The target was a GCN5 family acetyltransferase from Bacillota.

Target sequence: MILETPRLILRKISTGDYQGISRILQDAEVMYAWGHAFSDQEVTAWINENIMRYERDGYSYWAVIEKSSGQLIGVCGIIAESADNEDYVGIGYIFNKAFWHQGLAFESANACKSYALHTLKIPELTAQIIPENFSSRNLAEKLDMSVMKQFNRLYRGKLVPHILYGCSK

Starting nanobody, numbered sequentially along its chain: EVQLVESGGGLVQPGGSLRLSCTASGMIFSDNTMGWYRQAPGNQRELAATINSKGYSVYADSVKGRFTISRDKNTVYLQMNSLKPEDTAVYYCHLVLWEGGTPTEMYWGQGTQVTVSS

This is the structural model for those sequences.
């Protein structure tokens, strides 16, 4: 167990989470902001990448477990990342559609924010969000994050605009 | 478009060595992870080794001490020593581009066969 909130447990992802994570990452509606739903091999690679990052960084995406059911309902964590050729430490979350609009993403993300800034002593936490993802932008604002800049990413031959949000201790 | 070109596979006796290489071309973001996955017939593709753009590497337990991953910019190398028949697989180069804490793109090479048999 990494973190506990009133409704949630956040723990390290393991290869045993493949089925629960596949239900999330292979849903095209959930993965809209990522540009595609993942194939079987992409889910496996993503899980292994997170496990590697736990050894490298001490953090990455964690499995979000609903306490009442024991169900894996999302992933949320603190991720080493880059934007516009600069290095950042960011927050990320992806939730099963059935659990949207219940304050669960905020509950997990807020716990991750506090852990990053106060326990891990990370000086600045960021989030990278496409402009049309209004729910994620609203969540970043609820986390007391502010716009730092706007930039473009190249994704499969297209420039995709992004907003970099940030906060500090 | 990003492309991955692997080389260096082949047939080798148990206890032998091979060195794989993979070069990524195209638009490669500075925050990336390169590595090697392998797949034996009838099995799922599994991690062998990865290395990030800052040189941090991770190995599967089954290859620790025998395999060494390294990189020079967009080329990754896998030195495979003390090869065992269990290492027989197609080895796939893998690239993940990370932006905003999110994997924006994942790429696979075509694979190179490694066969370890007496």
């Amino acid at each position: 167990m990494i973190l506990e909130t009133p409704r949630l447990i956040l723990r390290k992802i393991s290869t045993g989470d493949y089925q629960g994570i596949s239900r999330i990452l292979q849903d095209a509606e959930v993965m809209y902001a990522w540009g595609h739903a993942f194939s079987d091999q992409e889910v496996t690679a993503w899980i292994n990448e997170n496990i590697m990052r736990y050894e490298r960084d001490g953090y990455s995406y964690w499995a979000v477990i609903e306490k009442s059911s024991g169900q894996l309902i999302g992933v949320c964590g603190i991720i080493a990342e880059s934007a516009d050729n600069e290095d950042y430490v960011g927050i990320g979350y992806i939730f099963n559609k059935a659990f949207w609009h219940q304050g669960l993403a905020f509950e997990s993300a807020n716990a991750c924010k506090s852990y990053a800034l106060h326990t891990l002593k990370i000086p600045e936490l960021t989030a990278q969000i496409i402009p049309e993802n209004f729910s994620s932008r609203n969540l970043a604002e609820k986390l007391d994050m502010s716009v730092m800049k706007q930039f473009n990413r190249l994704y499969r031959g297209k420039l995709v605009p992004h907003i970099l949000y940030g906060c500090s201790k | 478009e990003v492309q991955l070109v692997e080389s260096g596979g082949g047939l080798v006796q148990p206890g032998g060595s091979l060195r794989l290489s993979c070069t990524a071309s195209g638009m490669i973001f500075s925050d990336n992870t390169m590595g090697w996955y392998r797949q034996a017939p009838g099995n799922q593709r599994e991690l062998a080794a990865t290395i990030n753009s800052k040189g941090y590497s991770v190995y599967a337990d089954s290859v620790k001490g025998r395999f060494t991953i390294s990189r020079d910019k967009n080329t990754v190398y896998l030195q495979m020593n003390s090869l065992k028949p269990e290492d027989t697989a197609v080895y796939y180069c893998h690239l993940v581009l990370w932006e905003g804490g999110t994997p924006t793109e994942m790429y696979w090479g075509q694979g190179t066969q490694v066969t370890v048999s007496s």

All structures and outcomes were computed from models of the interface, and none was measured in the laboratory.

## Design 1: D31Q/T102W

In the starting binder, D31 in CDR1 grazed target R53, and T102 in CDR3 rested against target W34. D31Q/T102W left the modelled interaction essentially unchanged, so the starting design remained the incumbent. Q31 stayed peripheral, whereas W102 reached a hydrophobic cluster of target M31, W34, F38, W46 and I94. Losses elsewhere, including the hydrogen bond from binder E105 to the backbone of target R156, may have offset this extra packing.

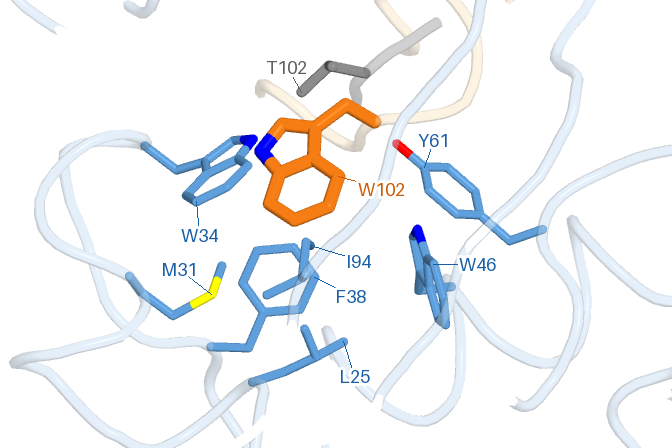
T102W is shown near target M31, W34, F38, W46 and I94, with the old side chain gray, the new one orange and target residues blue. Only one of the repeated predictions is pictured each time, with dashes for its possible hydrogen bonds; the text counts only contacts that most of the models share.

## Design 2: T102E

T102E placed a carboxylate where the binder's threonine had touched target W34. The design was predicted to bind more weakly and was discarded. Its placement on the target was too uncertain to interpret, but a charge would plausibly be costly to bury beside aromatic side chains.

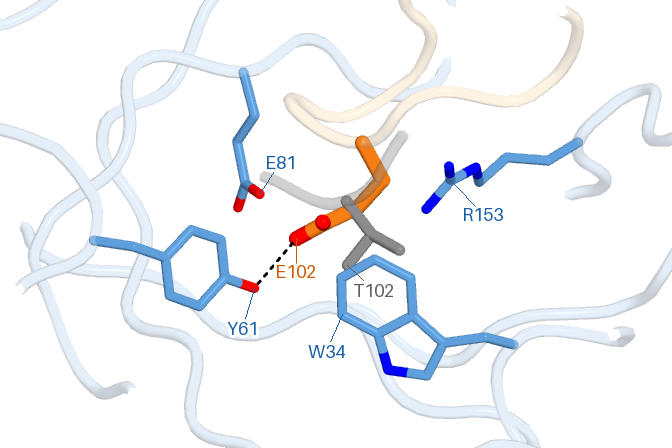
T102E is shown with target W34, Y61, E81 and R153.

## Design 3: Y56F

Binder Y56, in CDR2, lay against target M52, E55 and R56 and hydrogen-bonded to the backbone of E55. Removing its hydroxyl with Y56F made no appreciable difference to predicted binding, and the incumbent stood. F56 retained only the contact with target R56, suggesting that the hydrogen bond and the lost packing had contributed little.

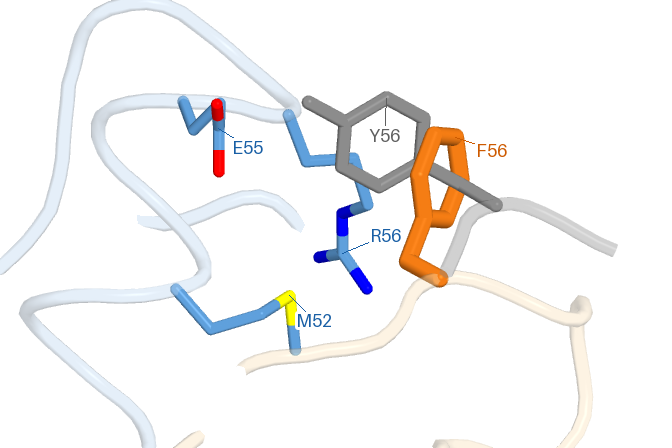
Y56F is shown beside target M52, E55 and R56.

## Design 4: Y56Q/M106H

Y56Q/M106H replaced the same tyrosine together with M106 in CDR3, which lay along a target helix at E42, A45 and W46. The modelled interaction became weaker, and neither substitution was kept. No reliable binding geometry emerged. Both substitutions exchanged largely nonpolar packing surface for more polar groups, and either could have been responsible.

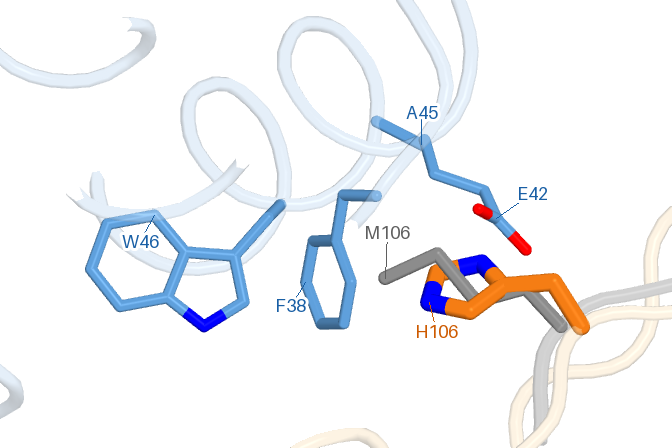
M106H is shown with target F38, E42, A45 and W46.

## Design 5: D31Q/W98N/G100S/E105M

This design combined D31Q with W98N, G100S and E105M in CDR3. Binder W98 had contacted target E49 and R53, hydrogen-bonding to E49, while G100 had skimmed target E81, S82 and R153. Binder E105 had touched target Y155 and R156 and bonded to the latter's backbone. Predicted binding stayed about level, and the incumbent was retained.

N98 made only glancing contacts, M105 kept just target Y155, and binder E99 lost its salt bridge to target R153. However, Q31 hydrogen-bonded to target D87 and S100 met target E81, so gains and losses may have cancelled.

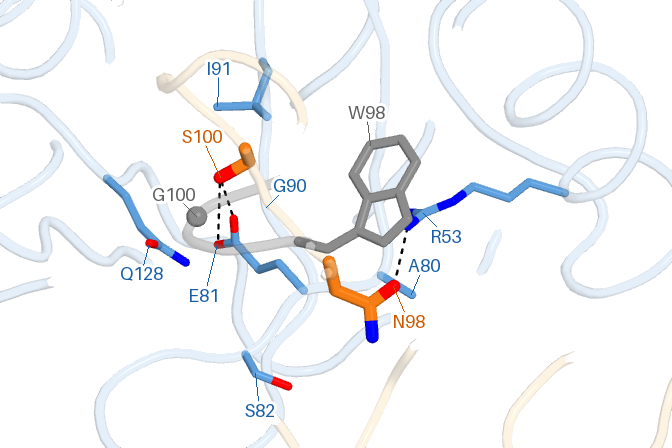
W98N and G100S are shown with target residues including R53, E81, S82 and Q128.

## Design 6: Y56F/T104S

Y56F was next paired with T104S, which trimmed a CDR3 threonine resting on target Y155. The modelled interaction was about as strong as before, and the pair was not adopted. F56 contacted target M52, E55 and R56 without the tyrosine's hydrogen bond. S104 still touched target Y155, and its backbone bonded to target R156, so the threonine's methyl group appeared dispensable.

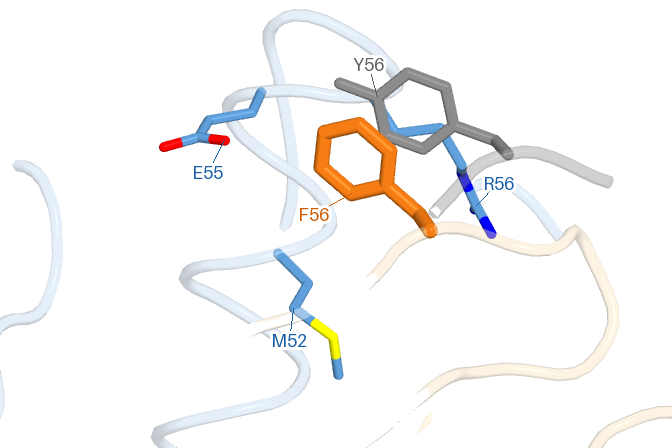
Y56F is shown with target M52, E55 and R56.

## Design 7: S30D

S30D altered a CDR1 serine that had no consistent contact with the target. Predicted affinity hardly moved, leaving the incumbent in place. The aspartate likewise found no partner, as expected for a position outside the interface. Binder M27 lost its contact with target L154 at no evident cost.

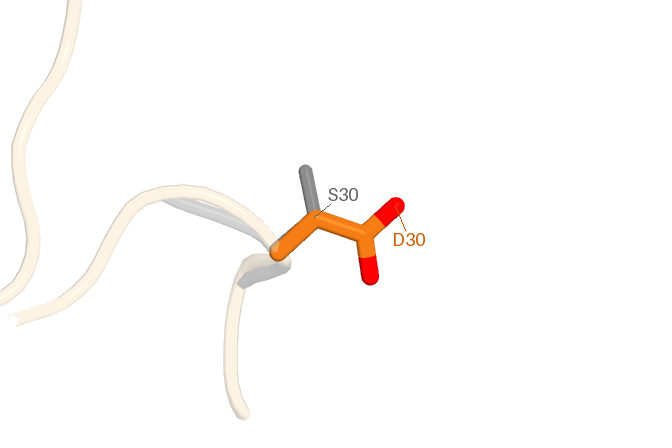
S30D is shown with the old binder laid onto the new pose and no target residue near enough to draw.

## Design 8: V58A/G101N

V58A shortened a CDR2 side chain touching target M52, while G101N replaced a CDR3 glycine that only brushed target Y61, I79 and E81. This design was predicted to bind more tightly and became the incumbent.

A58 still touched target M52. N101 hydrogen-bonded to target R53, lay against target Y61 and bonded through its backbone to target W46. The binder also shifted: its M27 and F29 left target L154, and its P103 moved from target W46 to E42. The asparagine's polar anchoring seemed the likelier source of the gain, although neither substitution was tested alone.

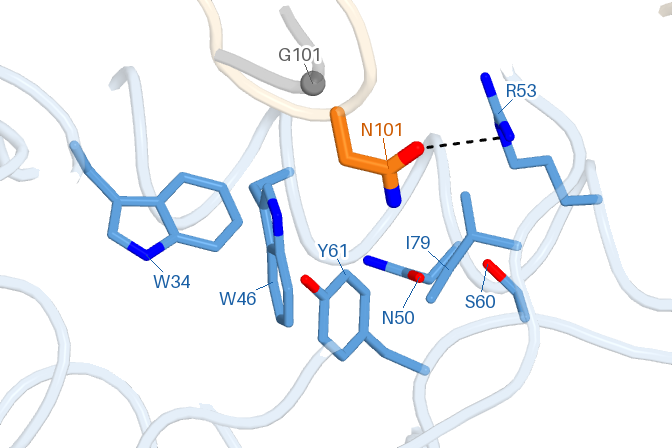
G101N is shown near target W46, R53, Y61 and I79, with the old binder laid onto the new pose.

## Design 9: W98K

In the new incumbent, binder W98 covered target A45, W46 and E49. With W98K, the modelled interaction became much weaker, and the tryptophan was retained. The variant could not be placed reliably. A flexible lysine probably could not replace the broad indole surface, even with acidic target E49 nearby. W98N had been tolerated earlier, but alongside other substitutions and before the binder shifted.

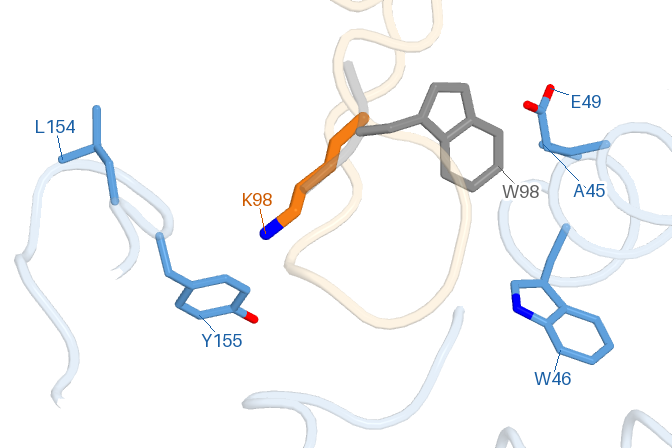
W98K is shown laid onto the earlier design's pose, with target A45, W46, E49, L154 and Y155.

## Design 10: W98H/E99Y/T102I/P103F

W98H/E99Y/T102I/P103F remodelled much of CDR3. Besides the tryptophan, it replaced E99, which lightly touched target R153 and L154; T102, which contacted target F38; and P103, which contacted target F38 and E42. Weaker binding was predicted, and the set was dropped.

In a shifted pose, Y99 met target R153 and I102 met target W34, but H98 made only marginal contacts and F103 no lasting ones. Binder T104 also lost its hold on target Y155 and R156. Removing both the indole and the conformationally restricted proline may have unseated the loop.

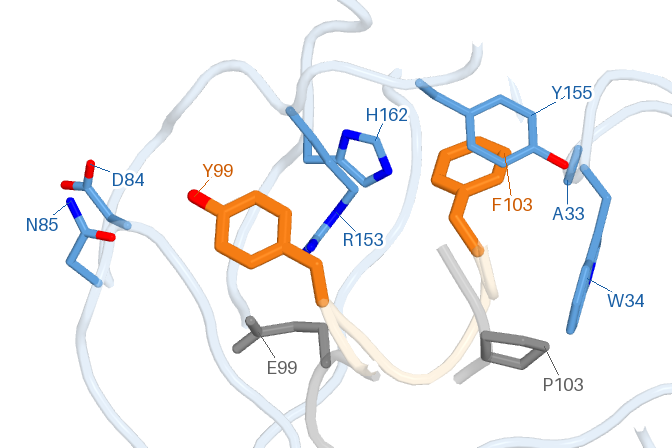
P103F and E99Y are shown near target W34, R153 and Y155, with the old binder laid onto the new pose.

## Design 11: T50R/T104F

T50R/T104F enlarged two binder threonines. T50, in CDR2, had grazed target M52, while T104 had contacted target Y155 and R156, bonding to the latter through its own backbone. The design was predicted to bind far more weakly and was rejected. Without a dependable pose the cause remained unclear, though either bulky side chain might have crowded the interface.

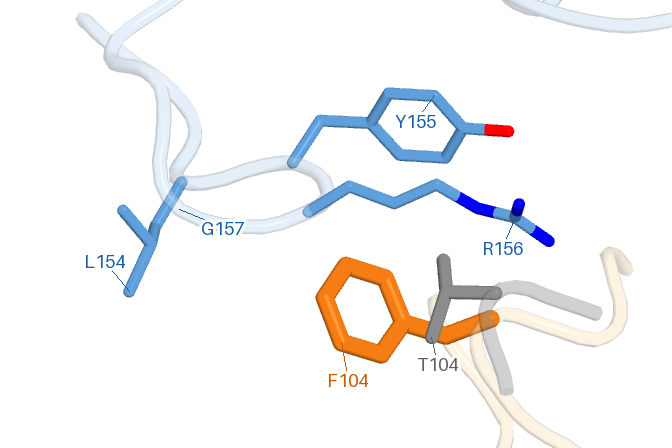
T104F is shown with target L154, Y155, R156 and G157.

## Design 12: M106I

M106I introduced a branched side chain where the binder's methionine now touched target Q41 and E42. The modelled interaction grew stronger, and this design became the incumbent. I106 kept the same partners, while binder framework residue L47 gained a contact with target N48. These small changes did not clearly explain the gain, although the less flexible isoleucine may have been cheaper to immobilize against the helix.

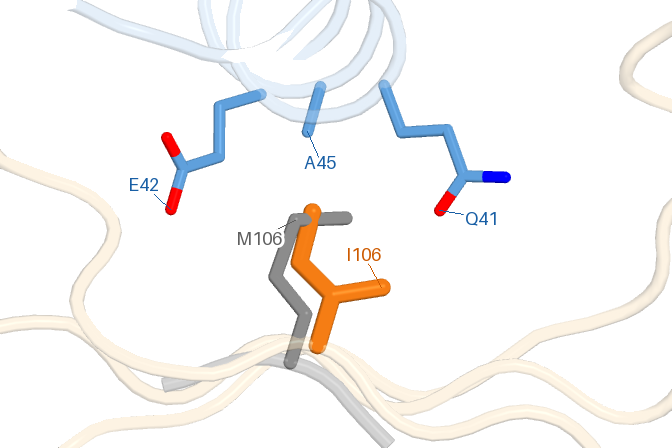
M106I is shown beside target Q41, E42 and A45.

## Design 13: A58L

A58L enlarged the CDR2 alanine, whose only target partner was M52. Much tighter binding was predicted, and the substitution was carried forward. L58 spanned target N48, I51 and M52, on successive turns of the helix. Binder T50, K54 and Y56 gained contacts with target M52, R56 and E55, respectively, although framework Y37 and L47 lost interactions with target N48. Leucine probably covered a nonpolar patch that alanine and the original valine were too short to span.

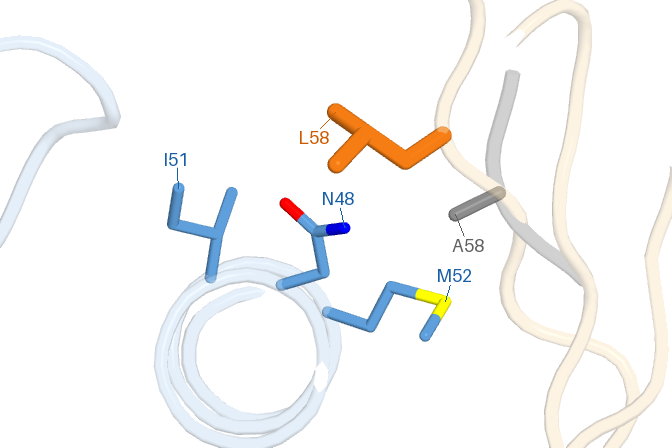
A58L is shown with target N48, I51 and M52.

## Design 14: T102V

T102V exchanged a hydroxyl for a methyl group on a binder residue resting against target F38. There was little change in the modelled interaction, so the incumbent kept its threonine. V102 touched both target W34 and F38, and binder E99 gained contacts with target Y155 and the R156 backbone. As with tryptophan, additional hydrophobic contact here seemed to be accommodated without net benefit.

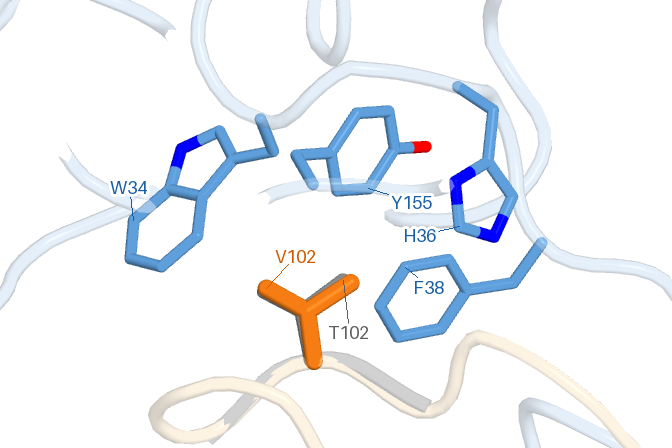
T102V is shown with target W34, H36, F38 and Y155.

## Design 15: T33G/T50G/N52L/G100Y

T33G/T50G/N52L/G100Y altered all three CDRs. Binder T33 had hydrogen-bonded to target E49, T50 and N52 had touched target M52, and G100 had brushed target R53 and R153. The modelled interaction weakened sharply, and the incumbent stood.

G33 lost the hydrogen bond, and G50 scarcely reached the target. L52 contacted target M52, R53 and R56, while Y100 met target A127 and Q128 and bonded to the backbone of target I91. The binder shifted, however, separating its Y56, L58 and V96 from target R56, N48 and A45, respectively. The looser grip on the helix probably outweighed the new contacts, though no single substitution could be blamed.

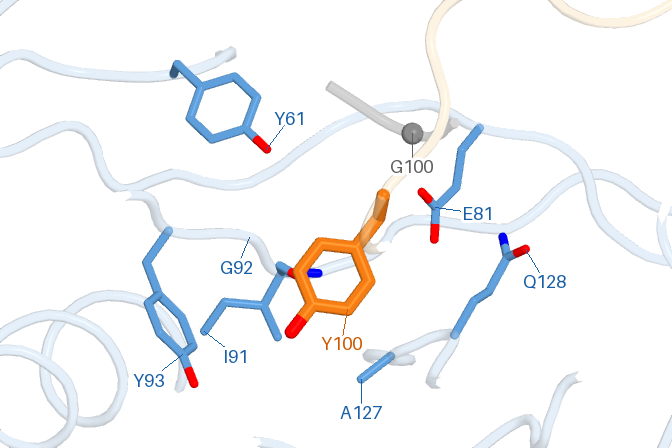
G100Y is shown near target I91, A127 and Q128, with the old binder laid onto the new pose.

## Design 16: Y56D/L97E/G100N/T104I

Before Y56D/L97E/G100N/T104I, binder Y56 lay against target E55 and R56, L97 had no persistent partner, and G100 made only its glancing contacts. Binder T104 touched target Y155 and bonded through its backbone to target R156. The design was predicted to bind more tightly and replaced the incumbent.

D56 formed a salt bridge with target R56 and touched target M52. N100 fitted against target E81 and R153, hydrogen-bonding to target Q128 and the S82 backbone. I104 preserved the threonine's interactions and added packing against target R156, whereas E97 remained unengaged. Charge pairing, hydrogen bonds and packing may all have helped, but their contributions were not separated.

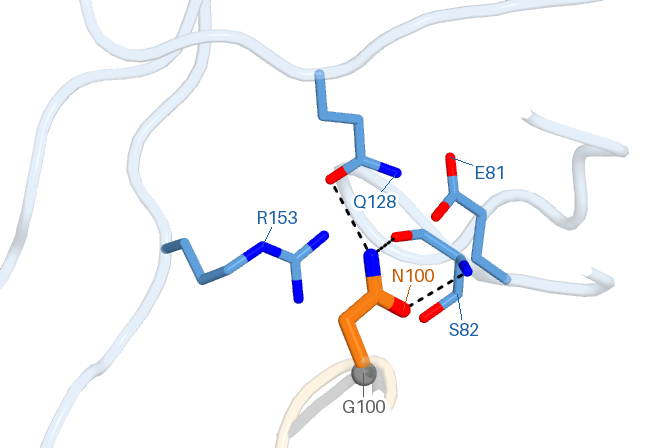
G100N is shown with target E81, S82, Q128 and R153.

## The resulting binder and the target's preferences

Design 16 was the best overall and was predicted to bind far more tightly than the starting nanobody. It carried Y56D/V58L/L97E/G100N/G101N/T104I/M106I.

Final sequence: EVQLVESGGGLVQPGGSLRLSCTASGMIFSDNTMGWYRQAPGNQRELAATINSKGDSLYADSVKGRFTISRDKNTVYLQMNSLKPEDTAVYYCHLVEWENNTPIEIYWGQGTQVTVSS

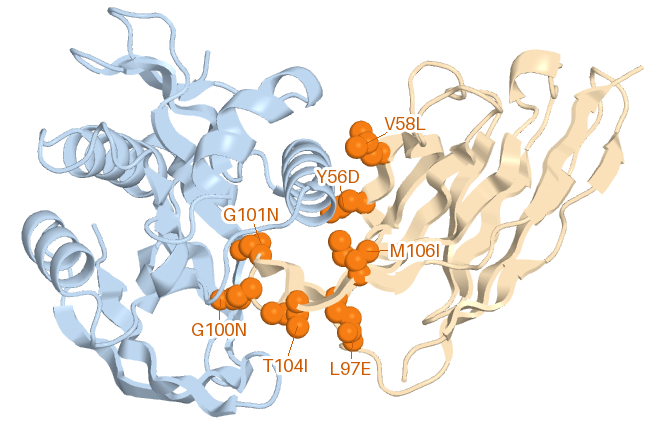
The final complex is shown with the target pale blue, the binder pale orange and the side chains that differ from the start as orange spheres.

The predictions favored nonpolar coverage of the target helix from Q41 to R56. The clearest evidence, from single substitutions, supported leucine at binder position 58, isoleucine at 106 and retention of tryptophan at 98. Hydrogen bonds lined this surface, from binder T33 and N52 to target E49, and from framework Y37 and W108 to target N48 and Q41.

Around the helix, the predictions favored compact polar residues with specific partners: asparagines at binder positions 100 and 101, and aspartate at 56 opposite target R56. These, like isoleucine at 104 against target Y155 and R156, were supported only in combination.

The models disfavored lysine at binder position 98 and glutamate at 102, where nonpolar residues could be tolerated but brought no gain. They also disfavored combinations that removed P103, paired glutamine at 56 with histidine at 106, placed bulky residues at 50 and 104, or reduced T33 and T50 to glycine. New contacts brought no predicted benefit when they came with the loss of much of the packing along the helix.